Student: Which surface does this minibinder cover on its target, a bacterial HPr domain-containing protein?

Target sequence: MSAAPTVEKQFTVRSELGLHARPAGRLASIAGRFECEITLGRGDEWVSGSSVLSILCLAAIQGTTLRVRAIGADAEQAVMELGALIESEDDEANSGSA

Starting binder: SIENYSVEELRKATAELVREAEGVEPGHSEIFEEALMEMDIEEFREFLEDYIELIERKAKKAKSEEDREMFERIIEILREILEVVQ

Folding the sequences together gives this model.
């Protein structure tokens, strides 16, 4: 059985606060739900997508381009869902601003 | 008992537990500790809930008994912190 394909896509941080601790925790928790190996990249630095501390260390401010790489059975879904979180605005999920 | 801990002490304890769970050197977590201090209490509670879920999954996937026992201990303490801040 060959290894599952690698899915990788780029996303841009939209939040004015960047990927601070709360969204980093959300990203890591959601990444942990998938049956794939997930990494986040900024430039040449790649970190585990299930490590809150490593995600914070990327220091992704608004406008930063991040790559989401996933290898495994549900890799495409993982990349899509994590990308949506990366590109979400501040307060969109909590405040319900329309 | 952690009921005597200030909110600041609970946040610092949480940062220590996360660092231990992730196997990261202390110097790599100062940004995280500062971020925990700046959360309001509701954000902190939500972080604890998310992080406990993450570590529960890591405990189930742990390859060694030592890692599993470490994760289970950390989960127990984080749940106690969550109870105090609810």

Tutor: It covers two neighbouring stretches of the target. One runs from His20 to Phe34 and carries Arg22, Arg26 and Arg33. The other runs from Ser50 to Leu56 and includes hydrophobic Val52 and Leu53. All structures and binding changes here are computed by a model, not measured. Swaps are always in the binder, and the baseline is the best design so far.

Student: The binder's Glu22, in helix 1, hydrogen-bonds to the target's Ser51 and the backbone of Val52 and Leu53. Is Glu22Arg a predicted upgrade?

Tutor: No, a large downgrade, and the model cannot place the binder reliably. Glutamate can accept hydrogen bonds from backbone NH groups, which arginine, a donor, probably cannot replace.

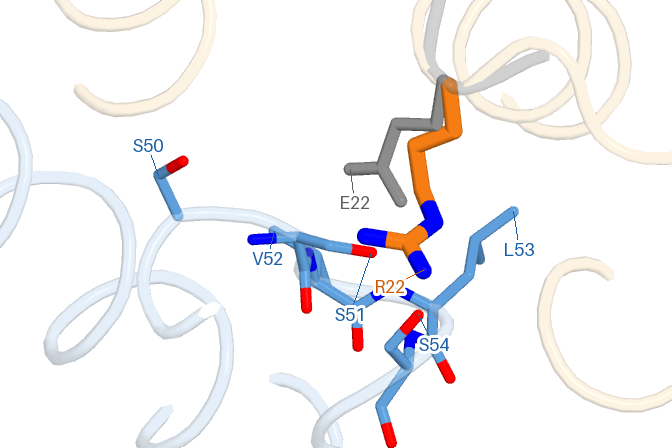
Glu22Arg laid onto the earlier pose near target Ser51, Val52 and Leu53, with the old side chain gray, the new one orange and target residues blue. Here and below, any dashes link polar atoms that lie close in one sampled model; a bond that most other predictions lack is treated as absent in the text.

Student: Leu54, in binder helix 3, rests against the target's Ala28 and Ser50. Choose a label for Leu54Val: beneficial, detrimental or neutral.

Tutor: Detrimental, by prediction. Valine touches Ala28 and Ser29 but misses Ser50, and the binder's Asp50 loses its backbone hydrogen bond to Ser29. The shorter side chain probably changes how the helix sits.

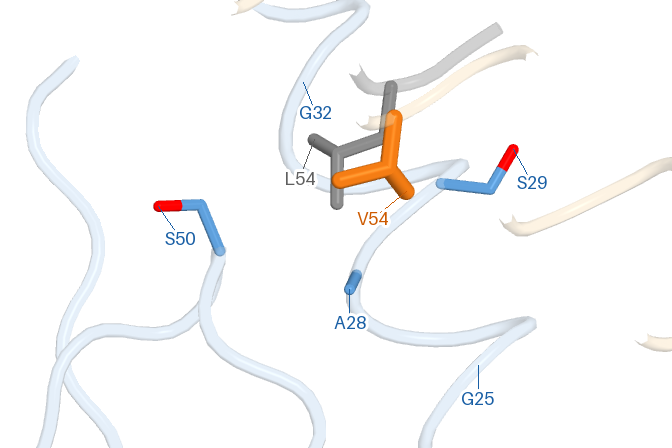
Leu54Val with target Ala28, Ser29 and Ser50.

Student: Tyr51, on the same helix, leans on the target's Val52. Is Tyr51Trp expected to bind worse than the baseline?

Tutor: Yes, far worse, with no dependable arrangement of the complex. The larger ring system may not fit there.

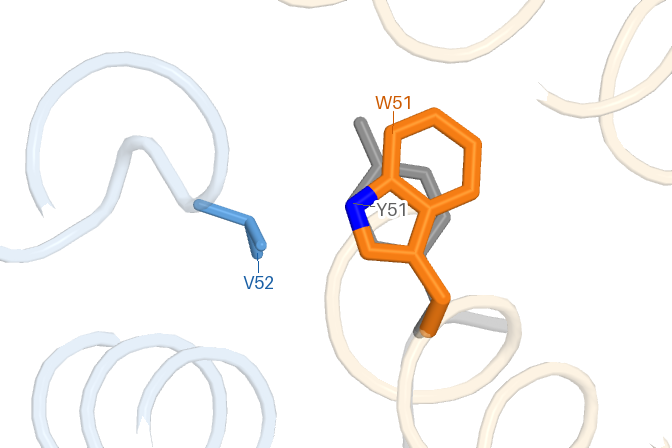
Tyr51Trp with target Val52.

Student: Glu43, also in helix 3, forms a salt bridge with the target's Arg22. With Glu43Asp, would predicted binding get stronger?

Tutor: Yes, it would, and this becomes the baseline. Aspartate keeps the bridge, while the binder's Phe47 gains contact with the target's Val52. The shorter acid may let the helix settle closer.

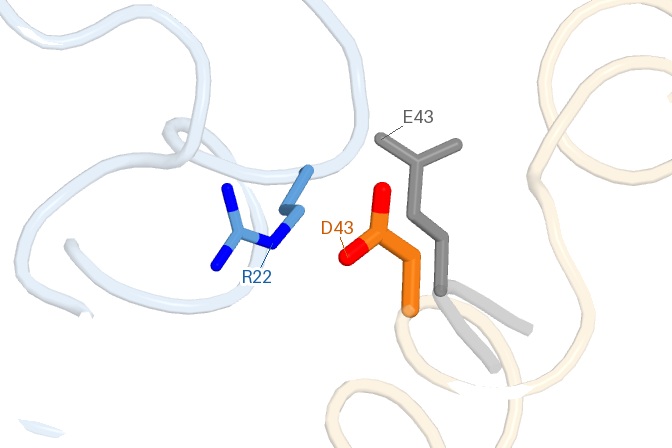
Glu43Asp with target Arg22.

Student: The binder's Val18, in helix 1, touches the target's Leu53, and Leu54 now meets Ala28 and Ser29. Classify Val18Thr/Leu54Gln as affinity-enhancing, affinity-reducing or neutral.

Tutor: Strongly affinity-reducing in the model, which finds no convincing binding position. Both swaps put polar groups into hydrophobic contacts, a plausible cost, though either could be responsible.

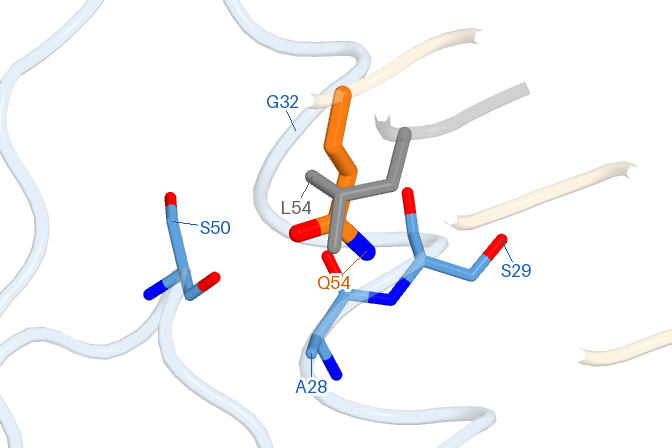
Leu54Gln with target Ala28, Ser29 and Ser50.

Student: Phe32, in binder helix 2, covers the target's Ala21, Val52, Leu53 and Leu56. Glu53, in helix 3, pairs with the target's Arg33. Is Phe32Leu/Glu53Asp an upgrade?

Tutor: Yes, a predicted upgrade, and both swaps carry forward. Leucine keeps only Leu53 and Leu56. Aspartate retains the salt bridge and adds a hydrogen bond to Ser29, while the binder's Lys61 bonds to the backbone of the target's Gly32. The added bonds may help, but neither swap can be credited alone.

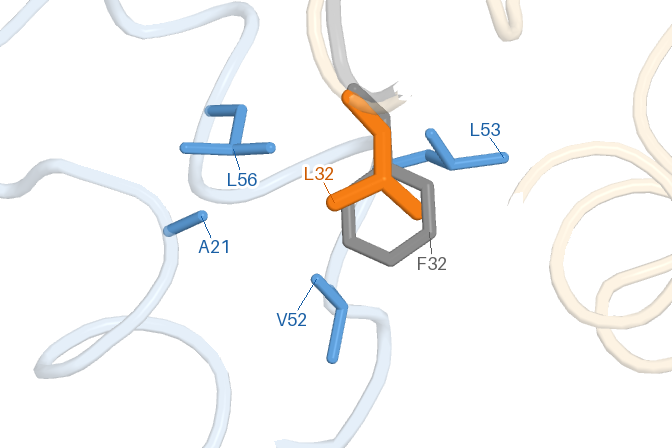
Phe32Leu with target Ala21, Val52, Leu53 and Leu56.

Student: Val24, in a binder loop, touches the target's Leu53, and Glu46, in helix 3, pairs with its Arg22. Which label fits Val24Leu/Glu46Gln?

Tutor: Severely detrimental, the model says. Leucine still reaches Leu53, but glutamine gives up the salt bridge and only grazes the target's Arg26. The Lys61 bond goes too. I suspect the lost charge, although the leucine could contribute.

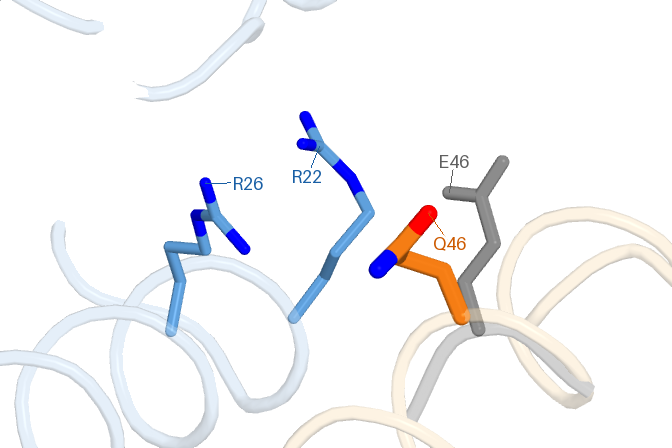
Glu46Gln with target Arg22 and Arg26.

Student: The binder's Val18 lies against the target's Leu53, and Asp53 holds Ser29 and Arg33. Is Val18Gly/Asp53Glu worse than the baseline?

Tutor: Yes, it is predicted to be much worse, and its placement is uncertain. Glycine removes a hydrophobic side chain and tends to loosen helices. Earlier baselines dock with Glu53, so glycine is the likelier cause, though it isn't isolated.

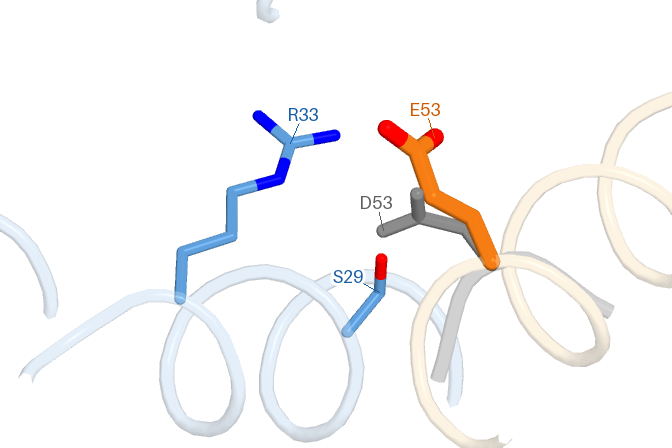
Asp53Glu laid onto the earlier pose near target Ser29 and Arg33.

Student: Ile31, in binder helix 2, contacts the target's Leu56. Would Ile31Met strengthen binding?

Tutor: No, predicted binding stays about the same, so isoleucine remains. Methionine also meets Leu56, suggesting that either hydrophobic side chain serves.

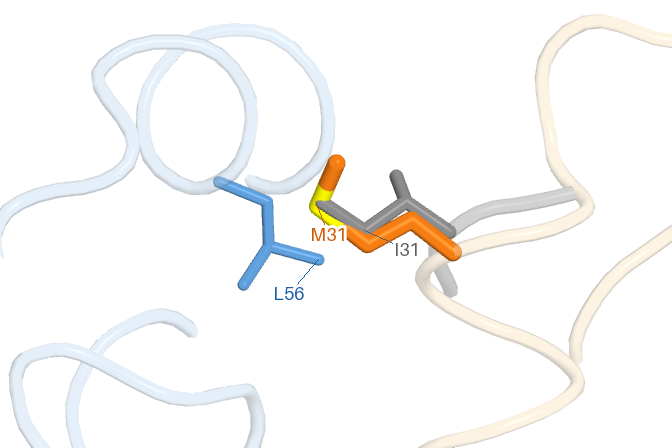
Ile31Met with target Leu56.

Student: The binder's Arg57, in helix 3, lies against the target's Arg33, putting two positive charges together. How would you classify Arg57Thr?

Tutor: Neutral for predicted affinity, so it isn't kept. Threonine just brushes the target's Gly32. Any relief from repulsion may be offset by lost packing.

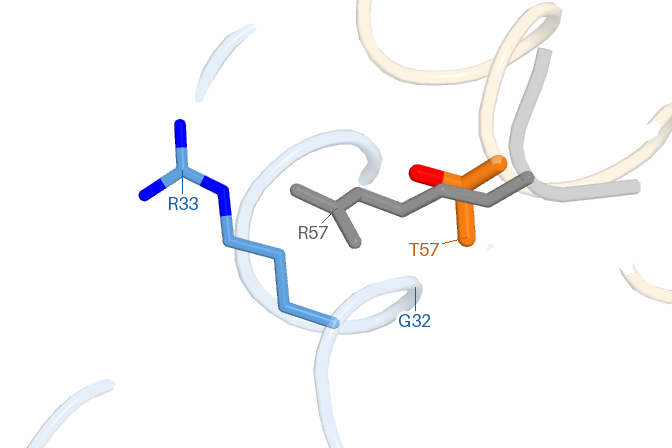
Arg57Thr with target Gly32 and Arg33.

Student: The binder's Asp50, in helix 3, now has a salt bridge to the target's Arg26, besides its backbone bond to Ser29. Is Asp50Gln an upgrade?

Tutor: No, a steep predicted downgrade. Glutamine rests on Ser29 but makes neither interaction. This single swap suggests that a short acid suits the spot beside Arg26.

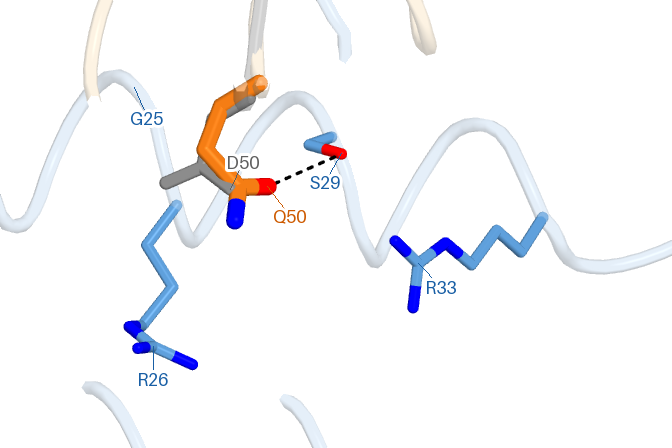
Asp50Gln with target Gly25, Arg26, Ser29 and Arg33.

Student: The binder's Ile31 and Leu32 both touch the target's Leu56, and Leu32 also meets Leu53. What label does Ile31Val/Leu32Gln get?

Tutor: Highly detrimental in the prediction, with no trustworthy docking. Valine shortens one side chain, and glutamine sets a polar amide against two leucines. Both could weaken the hydrophobic patch, in unknown shares.

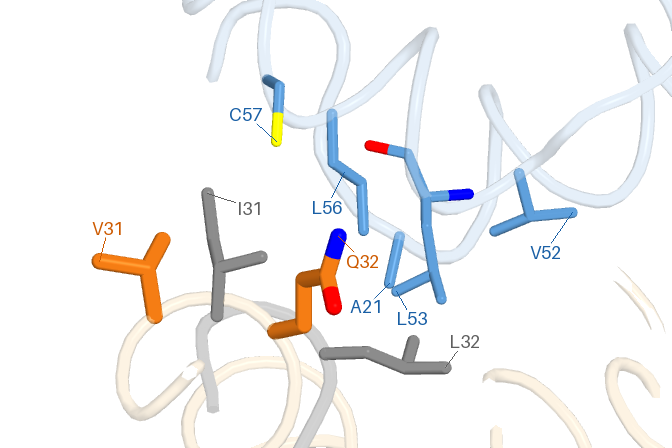
Ile31Val/Leu32Gln laid onto the earlier pose near target Val52, Leu53 and Leu56.

Student: Ala35, in binder helix 2, hardly reaches the target's Ala21. Does Ala35Gln bind worse than the baseline?

Tutor: No, it is predicted to bind better and becomes the new baseline. Glutamine lies against the target's His20 and Ala21 and hydrogen-bonds to the Ala21 backbone. That extra reach apparently outweighs losing the Lys61 bond to Gly32.

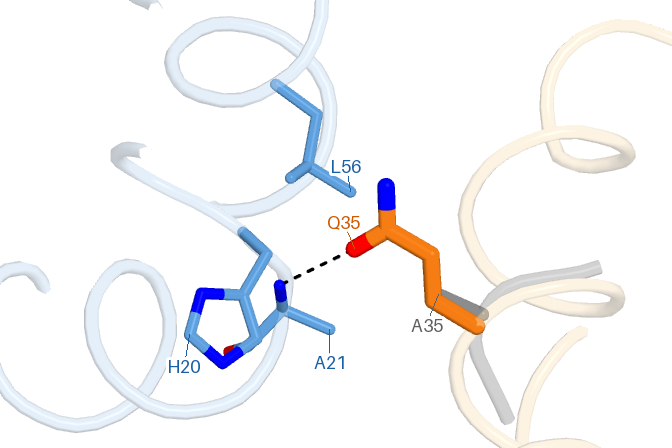
Ala35Gln with target His20, Ala21 and Leu56.

Student: The binder's Glu22 still bonds to the target's Ser51, Val52 and Leu53, and Glu46 to its Arg22. Would Glu22Gln/Glu46Arg make binding stronger?

Tutor: No, it is expected to weaken sharply. Glutamine keeps the hydrogen bonds, but the new arginine finds no lasting partner. The binder's Val24 also leaves Leu53, and Asp50 loses its bridge to Arg26. Reversing a charge beside the target's Arg22 is a likely cause, though neutralizing Glu22 may matter too.

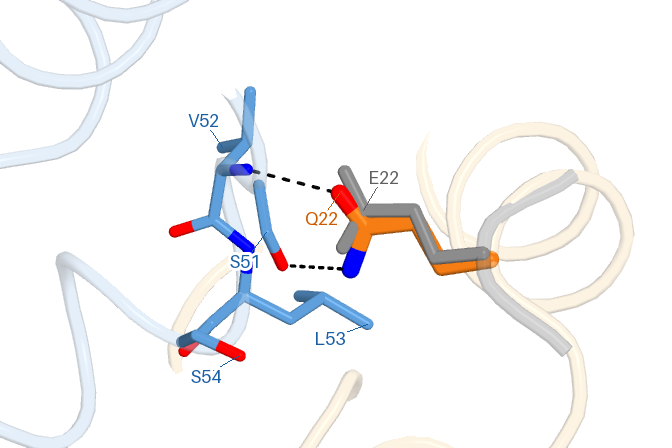
Glu22Gln with target Ser51, Val52 and Leu53.

Student: The binder's Arg57 remains beside the target's Arg33. Does Arg57Asn enhance affinity, reduce it or leave it alone?

Tutor: The prediction is neutral, and arginine stays. Asparagine skims the target's Gly32 and Arg33, and the Lys61 bond returns without clear benefit. As with threonine, this position seems to matter little.

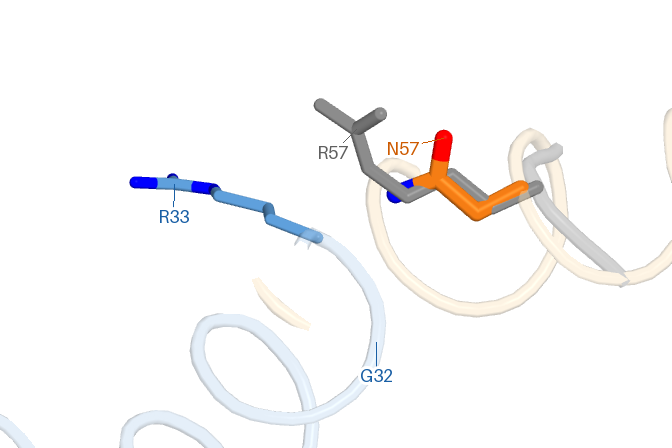
Arg57Asn with target Gly32 and Arg33.

Student: The binder's Leu54 sits against the target's Ala28 and Ser50. Is Leu54Tyr an upgrade?

Tutor: No, a major downgrade in the model. Tyrosine adds contact with Ser29 and a hydrogen bond to the Ser50 backbone. However, the binder's Lys58 loses its own bond to that backbone, and Asp50 loses its links to Arg26 and Ser29. The ring probably displaces the helix, costing more than it gains.

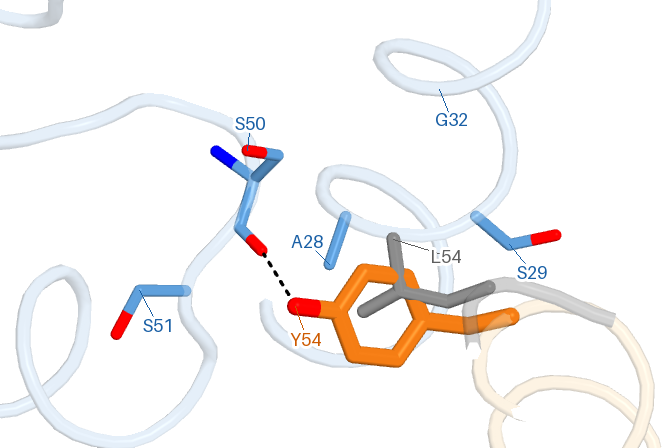
Leu54Tyr with target Ala28, Ser29 and Ser50.

Student: Which design is best overall?

Tutor: The one carrying Phe32Leu/Ala35Gln/Glu43Asp/Glu53Asp. It is predicted to bind far better than the start, and its interface is modelled with confidence.

Final binder: SIENYSVEELRKATAELVREAEGVEPGHSEILEEQLMEMDIEDFREFLEDYIDLIERKAKKAKSEEDREMFERIIEILREILEVVQ

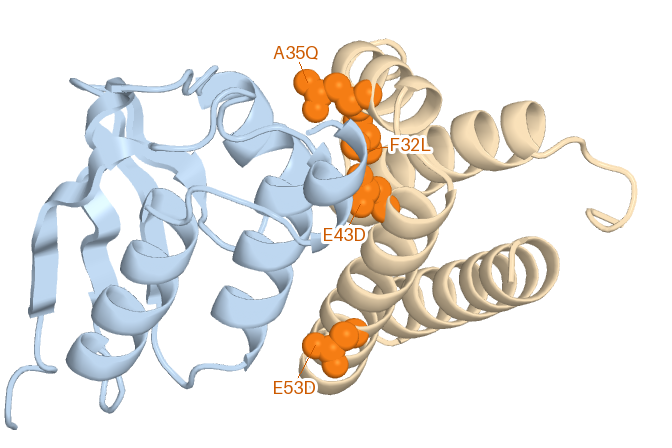
The final complex, with the target pale blue, the binder pale orange and side chains that differ from the start as orange spheres.

Student: What does this target want from a binder?

Tutor: The predictions favor acids along helix 3 facing the target's arginines: Asp43 and Glu46 for Arg22, Asp50 for Arg26, and Asp53 for Arg33. They favor hydrophobic cover for the target's Val52, Leu53 and Leu56, supplied by binder Val18, Val24, Leu32, Phe47 and Tyr51. Backbone hydrogen bonds come from Glu22, at the target's Val52 and Leu53, and from Gln35, at its Ala21. Binder position 54 does best with leucine, while 31 accepts methionine and 57 tolerates smaller polar residues.

The predictions argue against arginine at binder position 22, extra bulk at 51 or 54, and trimming 54 to valine. They also discourage removing the negative charge at 46 or 50 and making the hydrophobic contacts polar, although the evidence for 46 and for those polar substitutions comes only from paired swaps.